Shaping a nanobody for a thioredoxin domain-containing protein

How does a binder grip a surface where charged groups lie among greasy ones? The target, a thioredoxin domain-containing protein from a Flavobacteriales bacterium, offers a loop, neighbouring strands and a helix that mix acidic side chains with aromatic rings. Covering the rings can pay, but polar groups stripped of water need new partners.

Target sequence: MNDRKTHPKLNYINIFLVTLHMGLPIITKIENRKQFQQYLETNPGVFVVKFGAPWCAPCKVIEDKVHDYFDAMPDNVQCANINIDECLDVYGFLKTKKMIKGIPALLAYFQGNEHYIPDEFIDGTKDEDLKHFFTAVLEEAQG

Starting nanobody (VHH): DVQLVESGGGLVQPGGSLRLSCAASESKISKFVMAWYRQGPGEQRELVAVISKKGITDYADSVKGRFTISRDNAKNMVYLLMSNLRPEDTAVYYCNRLKLGPWGQGTQVTVSS

Here is the predicted structure of the unmutated complex.
């Protein structure tokens, strides 16, 4: 059994997608809470959001690891990598609601959850926490 | 799988109170964000109250200040204390994680003058 679709001779776009392992494009901006809500409402399985900033030293510690996790996600996981300086409305709202204490932070929303309280949350830089977080995301995406 | 059984509903006069209970089995609710939903006849289920794994709560505007969601992870229970009930609160109430289904039988709350 091969690792790709069994439909050879796909059109150019389908061949391109099969030969390049590409999940959904990573979202880099969420303009406001209305757009955030729209991502929850159109969630393909799991919506994962990382909040960070270029000036944040702990964010750099996990940057490559999170990138690798995001690249490994299946097509029903939508990932977002957000600079809080460019996302003040959403970050401020989540911080006021105590969903986020600081950065780096990762939140996951499972399909059907259109509320701001996430199904999974971590902060900090611990490898064990990252592994547990993304394991929970993958378990939900497979179900 | 989390199996959820709702109870505590009934007939109550306007202004009255009820406490709904949600007993979970098969899995620990401590792993999940839990919620109460309600559904009137011919209507879509609506989210009424949410409680995070750490106990942070939120409510629909229509019930804020009157309803209180709580959880007891040791007993694997979720509760909804409903106070100052109104006829508009009449519905079947369902407990679930923040996921659309599967649903239990629910518990009927009827507020009649």
């Amino acid at each position: 059994m091969n690792d790709r679709k069994t439909h050879p001779k796909l059109n150019y776009i389908n061949i391109f997608l099969v030969t390049l392992h590409m999940g959904l494009p990573i979202i880099t901006k969420i303009e406001n809470r209305k757009q955030f809500q729209q991502y929850l409402e159109t969630n393909p399985g799991v919506f994962v959001v990382k909040f960070g900033a270029p000036w944040c030293a702990p964010c750099k510690v996990i940057e490559d690891k999170v990138h690798d996790y995001f690249d490994a996600m299946p097509d029903n996981v939508q990932c977002a990598n957000i600079n809080i300086d460019e996302c003040l409305d959403v970050y401020g709202f989540l911080k006021t609601k105590k969903m986020i204490k600081g950065i780096p932070a990762l939140l996951a929303y499972f399909q059907g959850n259109e509320h701001y309280i996430p199904d999974e949350f971590i902060d900090g830089t611990k490898d064990e926490d990252l592994k547990h977080f993304f394991t929970a995301v993958l378990e939900e995406a497979q179900g | 799988d989390v199996q959820l059984v709702e109870s505590g509903g009934g007939l109550v006069q306007p202004g009255g109170s009820l406490r709904l209970s949600c007993a979970a089995s098969e899995s620990k609710i401590s792993k999940f964000v839990m919620a109460w939903y309600r559904q009137g006849p011919g209507e879509q289920r609506e989210l009424v109250a949410v409680i995070s794994k750490k106990g942070i709560t939120d409510y629909a505007d229509s019930v804020k200040g009157r309803f209180t969601i709580s959880r007891d992870n040791a007993k694997n229970m979720v509760y909804l204390l409903m106070s100052n009930l109104r006829p508009e609160d009449t519905a079947v109430y369902y407990c679930n994680r923040l996921k659309l289904g599967p649903w239990g039988q629910g518990t009927q709350v009827t507020v009649s003058s």

Every structure here is a computer model, and every outcome is calculated from it rather than measured. Numbering runs sequentially along each chain, without an antibody scheme. Substitutions are always in the binder, whose binding loops are CDR1, CDR2 and CDR3. The starting design is the first lead.

1. Binder Leu98, in CDR3, rests against target Asn113. Is the L98Q design predicted to bind less well than the current lead? Result: No, about as well, so the lead stays. Gln98 lies against target Gly112, while binder Phe32 reaches target Phe110 and binder Lys99 forms a salt bridge with target Glu114. The extra contacts bring no clear gain, and leucine seems dispensable here.

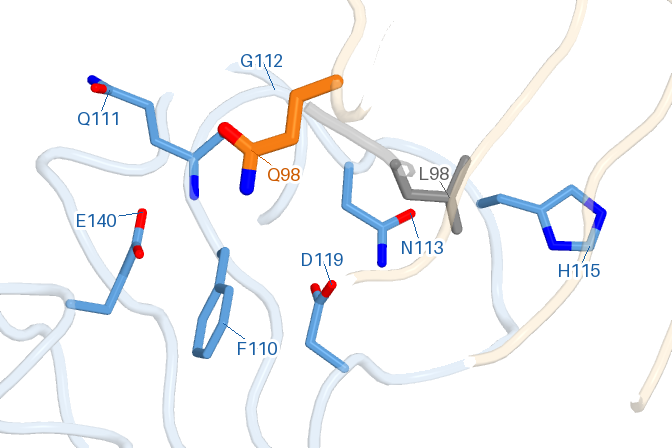
L98Q, with the old side chain in gray, the new one in orange and target residues including Gly112 and Asn113 in blue. These views use one predicted model apiece and draw its polar contacts as dashes; some don't hold up in repeat predictions, and the text doesn't count them.

2. Binder Lys54, in CDR2, has no lasting contact with the target. For predicted binding, is K54Y an upgrade or a downgrade? Result: Neither; it is a sideways move and is not kept. Tyr54 hydrogen-bonds to target Glu120 and leans on target Phe121. Other contacts form too, but binder Leu47 leaves target His115, so gains and losses may cancel.

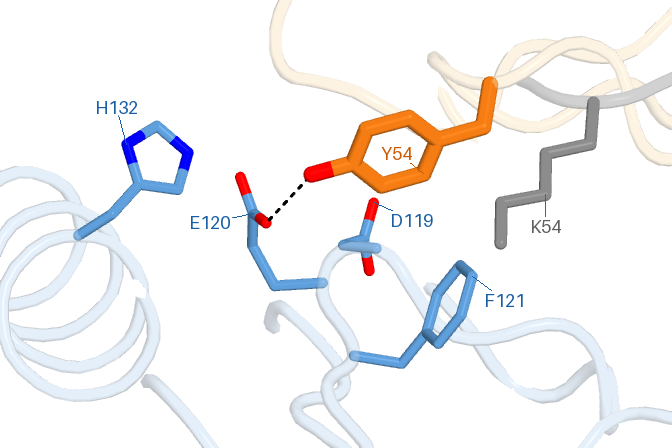
K54Y beside target Glu120 and Phe121.

3. Binder Leu100, in CDR3, sits against target Gly112. What does L100N do to modelled binding? Result: It enhances binding, and this design becomes the current lead. Asn100 only grazes Gly112, so contacts do not explain the gain. Perhaps a neutral polar group suits this edge of the interface better than a greasy one.

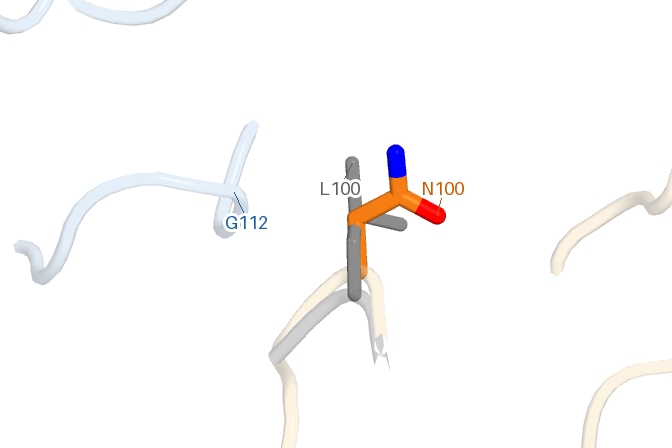
L100N beside target Gly112.

4. In the binder, Ser52 brushes target Ile117, while Lys53 and Arg97 form salt bridges with target Glu120 and Glu140, respectively. Can a design with S52L, K53G and R97K out-bind the current lead in the model? Result: No, it falls far short and is dropped. No reliable binding pose emerges. Losing the charge at 53 or crowding position 52 could be responsible, but the substitutions cannot be judged separately.

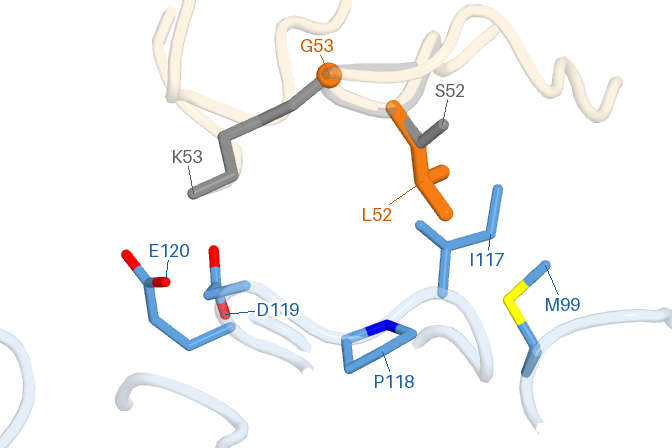
S52L and K53G, with the variant laid onto the earlier pose, near target Ile117 and Glu120.

5. Binder Ile29 and Phe32, in CDR1, make no consistent target contact, and Leu98 meets target Asn113. What do I29L, F32Y and L98G do to predicted affinity? Result: They leave it about unchanged, and the lead stays. Tyr32 lies on target Phe110 and hydrogen-bonds to target Glu140, Gly98 skims the target loop, and Leu29 stays out of contact. Backbone hydrogen bonds appear from binder Val33 to target Asp119 and from binder Lys99 to target Gly112. This plausible chemistry yields no net benefit.

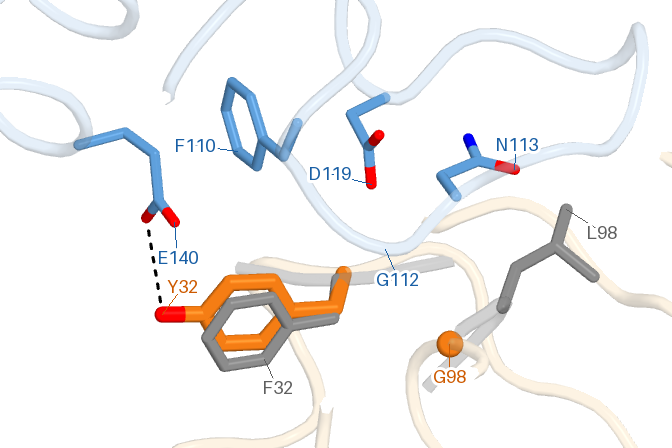
L98G and F32Y, with the old binder laid onto the new pose, near target Phe110, Asn113 and Glu140.

6. Binder Thr57 has no stable target contact, Asp58 hydrogen-bonds to target His115 and touches target Tyr116, and Leu98 meets target Asn113. Do T57K, D58I and L98M weaken or strengthen computed binding? Result: They weaken it greatly and are discarded. The model cannot place this binder with confidence. D58I is a reasonable suspect, since isoleucine's side chain cannot hydrogen-bond and position 98 has tolerated other changes.

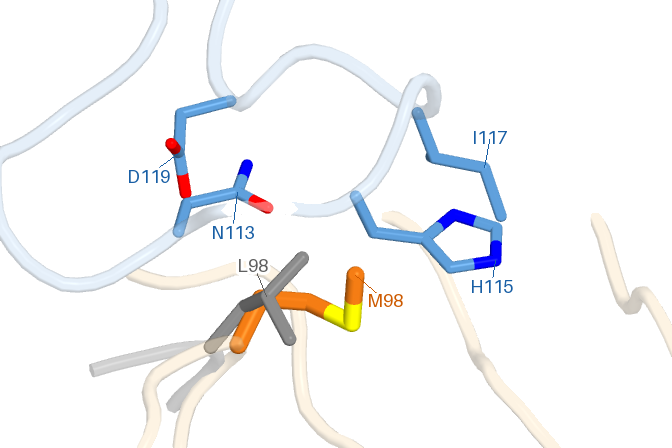
L98M near target Asn113 and His115.

7. Binder Ile56 touches target Met99, Arg97 pairs with target Glu140, and Leu98 meets target Asn113. Is a design with I56V, R97H and L98F expected to bind less well than the current lead? Result: Yes, far less well, so the lead stays. Val56 still touches Met99, and Phe98 lies against target Asn113 and His115, but His97 finds no lasting partner. The lost salt bridge or the bulky ring at 98 may be the cost.

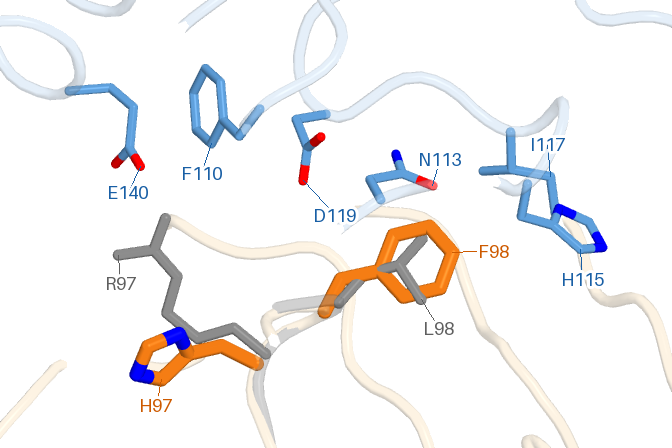
L98F and R97H near target Asn113, His115 and Glu140.

8. In the current lead, binder Phe32 and Lys54 lack regular target contacts, and Leu98 meets target Asn113. Are F32Y, K54Y and L98G together a predicted upgrade or downgrade? Result: An upgrade, and all three join the lead. The pose shifts. Tyr32 lies against target Phe110 and Glu140, hydrogen-bonding to the latter, while Tyr54 hydrogen-bonds to target Glu120 and rests on target Phe121. Gly98 hardly touches the loop. Binder Val33 gains a backbone hydrogen bond to target Asp119, and binder Ile56 meets target Ile117. Each substitution appeared earlier in a design that only tied, suggesting that they cooperate, perhaps with glycine making room for both rings to settle.

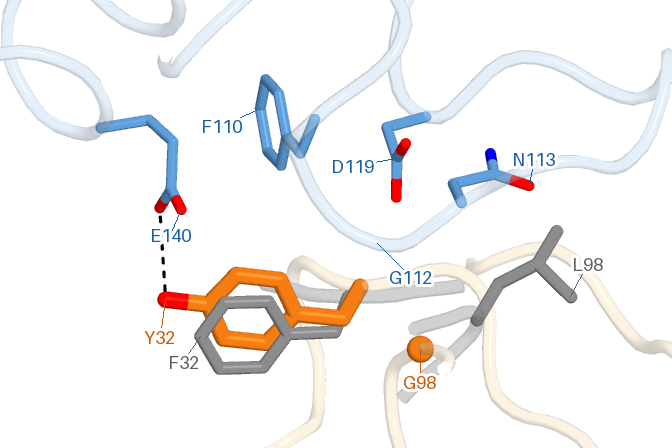
L98G and F32Y, with the old binder laid onto the new pose, beside target Phe110, Gly112, Asn113 and Glu140.

9. Binder Lys31, in CDR1, now pairs with target Glu140, Tyr54 engages target Glu120 and Phe121, and Gly55 and Gly101 have no firm target contact. How do K31R, Y54F, G55L and G101L affect modelled binding? Result: They enhance it, and all four carry forward. Arg31 forms salt bridges with target Glu139 and Glu140, while binder Arg97 gives up Glu140. Phe54 lies against Glu120 and Phe121, so the hydroxyl appears unnecessary. Neither leucine makes a steady contact, though either could influence loop shape. No single substitution can take the credit.

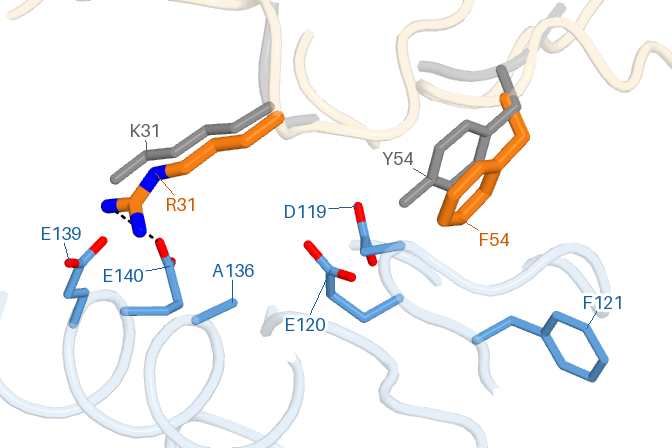
K31R and Y54F near target Glu120, Phe121, Glu139 and Glu140.

10. Binder Asp58 hydrogen-bonds to target His115 and Tyr116, Gly98 skims target Gly112 and Asn113, and Lys99 holds target Gly112 by a backbone hydrogen bond and target Glu114 by a salt bridge. Can a design with D58E, G98R and K99V out-bind the current lead, as computed? Result: No, it falls short and is set aside. Glu58 keeps the Tyr116 hydrogen bond but loses the one to His115. Val99 keeps the backbone bond but cannot form a salt bridge. Arg98 reaches target Glu140, which apparently does not repay these losses.

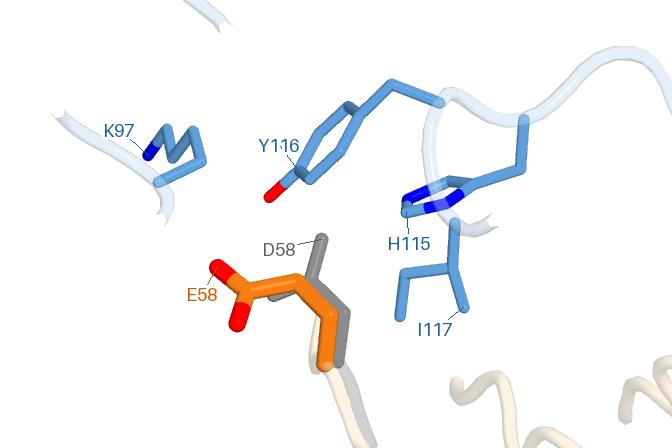
D58E near target His115, Tyr116 and Ile117.

11. Binder Asn100 now rests on target Gln111. What does N100D do to predicted affinity? Result: It lowers affinity, so Asn100 stays. Asp100 still touches Gln111, but target Glu140 regains binder Arg97 while losing its salt bridge with binder Arg31 and its packing with binder Tyr32. Because aspartate and asparagine have nearly the same shape, the likely cause is the added negative charge near an acidic surface.

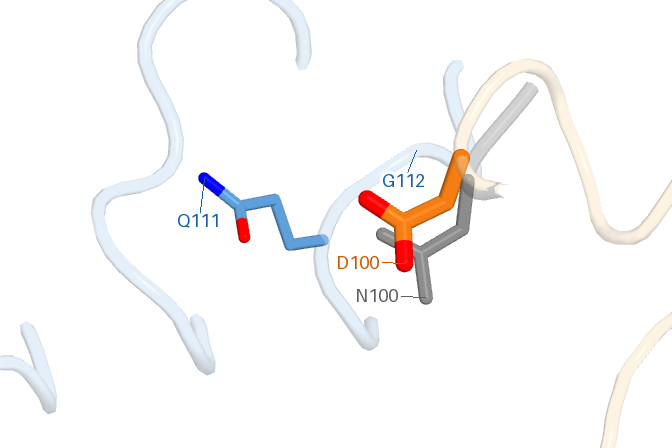
N100D beside target Gln111 and Gly112.

12. Binder Arg31 pairs with target Glu139 and Glu140, Gly98 skims the target loop, Lys99 holds target Gly112 and Glu114, and Asn100 touches target Gln111. Do R31N, G98Q, K99S and N100Q weaken or strengthen modelled binding? Result: They weaken it sharply, and none is kept. Gln98 and Gln100 hydrogen-bond to target Asn113 and the backbone of target Gln111, respectively. However, Asn31 merely brushes target Asp119, Ser99 disengages, and binder Val33 loses packing. Removing positive charges from both loops probably outweighs the new bonds.

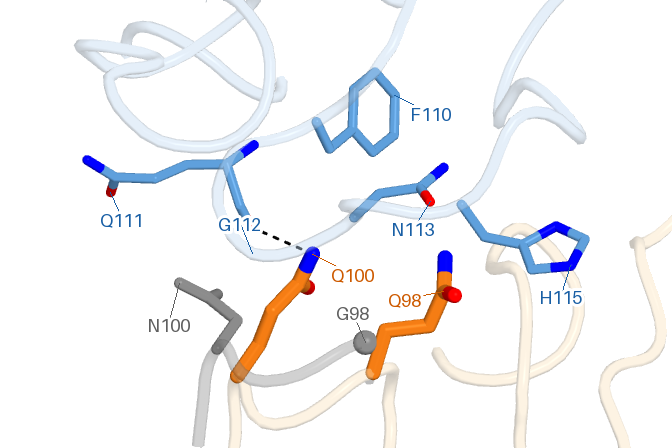
N100Q and G98Q near target Gln111, Gly112 and Asn113.

13. Binder Arg31 pairs with target Glu139 and Glu140, Lys53 with target Glu120, while Ile56 touches target Ile117 and Asp58 bonds to target His115 and Tyr116. Is a design with R31N, K53Y, I56Y and D58E predicted to bind less well than the current lead? Result: Yes, much less well, and it is dropped. With no trustworthy pose, the cause is uncertain, but two positive partners for the target's glutamates are gone.

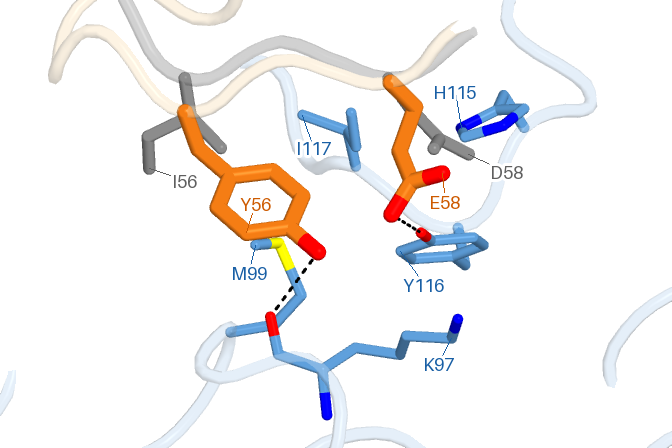
D58E and I56Y near target Met99, His115, Tyr116 and Ile117.

14. Binder Val50, in CDR2, sits against target His115, while Arg31 and Lys53 hold the same target glutamates. For computed binding, are R31N, V50F and K53Y an upgrade or a downgrade? Result: A large downgrade, leaving the lead in place. Again no dependable pose is found. The charge losses shared with the previous design are a likely cause, although Phe50 may also crowd the interface.

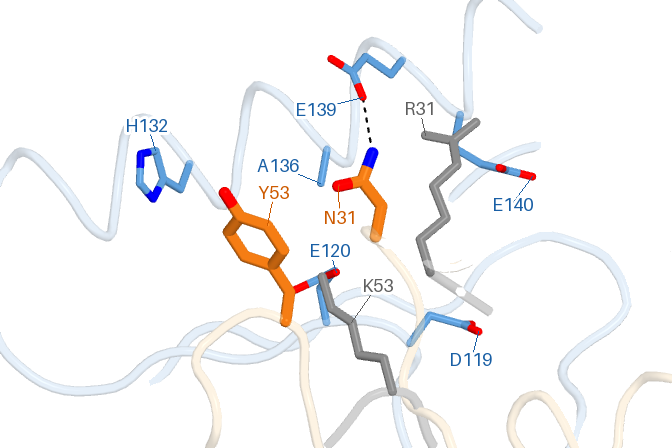
R31N and K53Y near target Glu120, Glu139 and Glu140.

15. Binder Arg31 pairs with target Glu139 and Glu140, Phe54 lies on target Glu120 and Phe121, and Asn100 touches target Gln111. What do R31K, F54H and N100G do to expected binding? Result: They leave it much the same, and the lead stays. Lys31 keeps the Glu140 salt bridge, His54 keeps contact with Phe121, and Gly100 only grazes the loop. Preserving a positive charge at 31 and a ring at 54 may be enough.

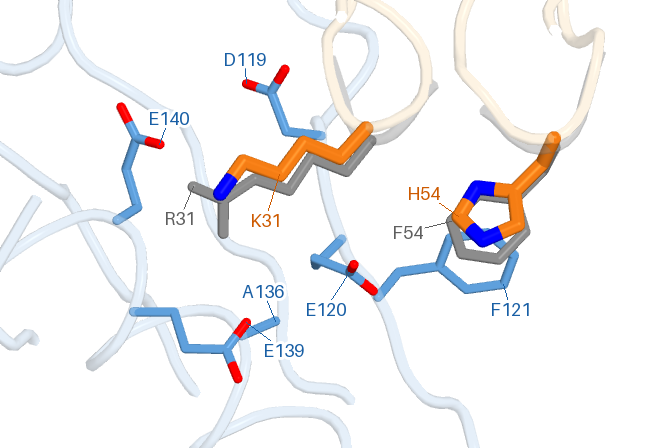
R31K and F54H near target Glu120, Phe121, Glu139 and Glu140.

16. Binder Arg31 pairs with target Glu139 and Glu140, Tyr32 engages target Phe110 and Glu140, Ser52 brushes target Ile117 and Pro118, and Asn100 touches target Gln111. Can a design with R31H, Y32R, S52L and N100S out-bind the current lead in the model? Result: No, it falls far short and is discarded. Its placement is too uncertain to read contacts from. Histidine is mostly uncharged at neutral pH, the ring at 32 is gone, and Leu52 may be too bulky; any of these could contribute.

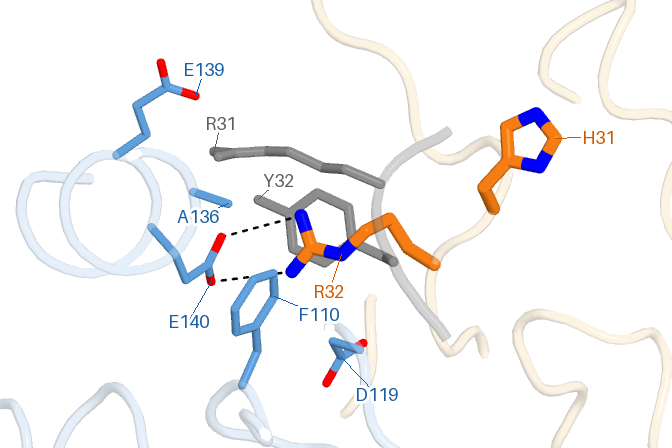
Y32R and R31H near target Phe110, Glu139 and Glu140.

17. Binder Arg31 reaches both target Glu139 and Glu140. What does R31K alone do to predicted affinity? Result: It leaves affinity essentially unchanged, so Arg31 stays. Lys31 pairs only with Glu140. The Glu139 salt bridge therefore seems to add little, and arginine by itself probably does not explain the gain in design 9.

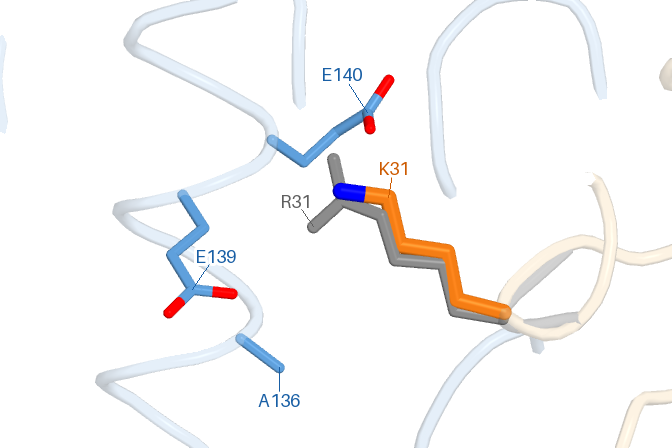
R31K beside target Ala136, Glu139 and Glu140.

Design 9 is the best overall, carrying K31R, F32Y, K54F, G55L, L98G, L100N and G101L. It is predicted to bind far better than the starting nanobody, with a confidently modelled interface.

Final sequence: DVQLVESGGGLVQPGGSLRLSCAASESKISRYVMAWYRQGPGEQRELVAVISKFLITDYADSVKGRFTISRDNAKNMVYLLMSNLRPEDTAVYYCNRGKNLPWGQGTQVTVSS

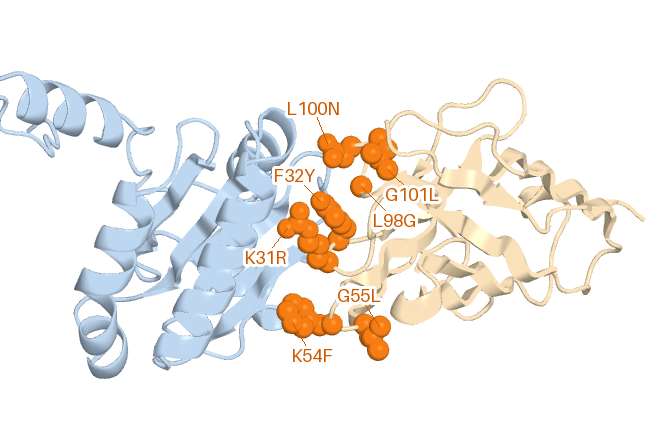
The final complex, with the target in pale blue, the binder in pale orange and side chains that differ from the start as orange spheres.

What does this target want from a binder? The predictions favor positive side chains facing its glutamates: arginine or lysine at binder position 31 for target Glu140, Lys53 for target Glu120 and Lys99 for target Glu114. They favor binder Tyr32 against target Phe110 and Glu140, and a ring at 54 against target Phe121, in company with glycine at 98. Binder Val33, Val50 and Ile56 supply compact packing around target His115 and Ile117, while binder Asp58 hydrogen-bonds to target His115 and Tyr116. Binder position 100 appears to suit a small, neutral residue such as asparagine.

The predictions argue against a negative charge at binder position 100. They also discourage removing the positive charges, replacing Asp58 or adding bulk at 50, 52 and 56, although those warnings come only from designs with several substitutions at once.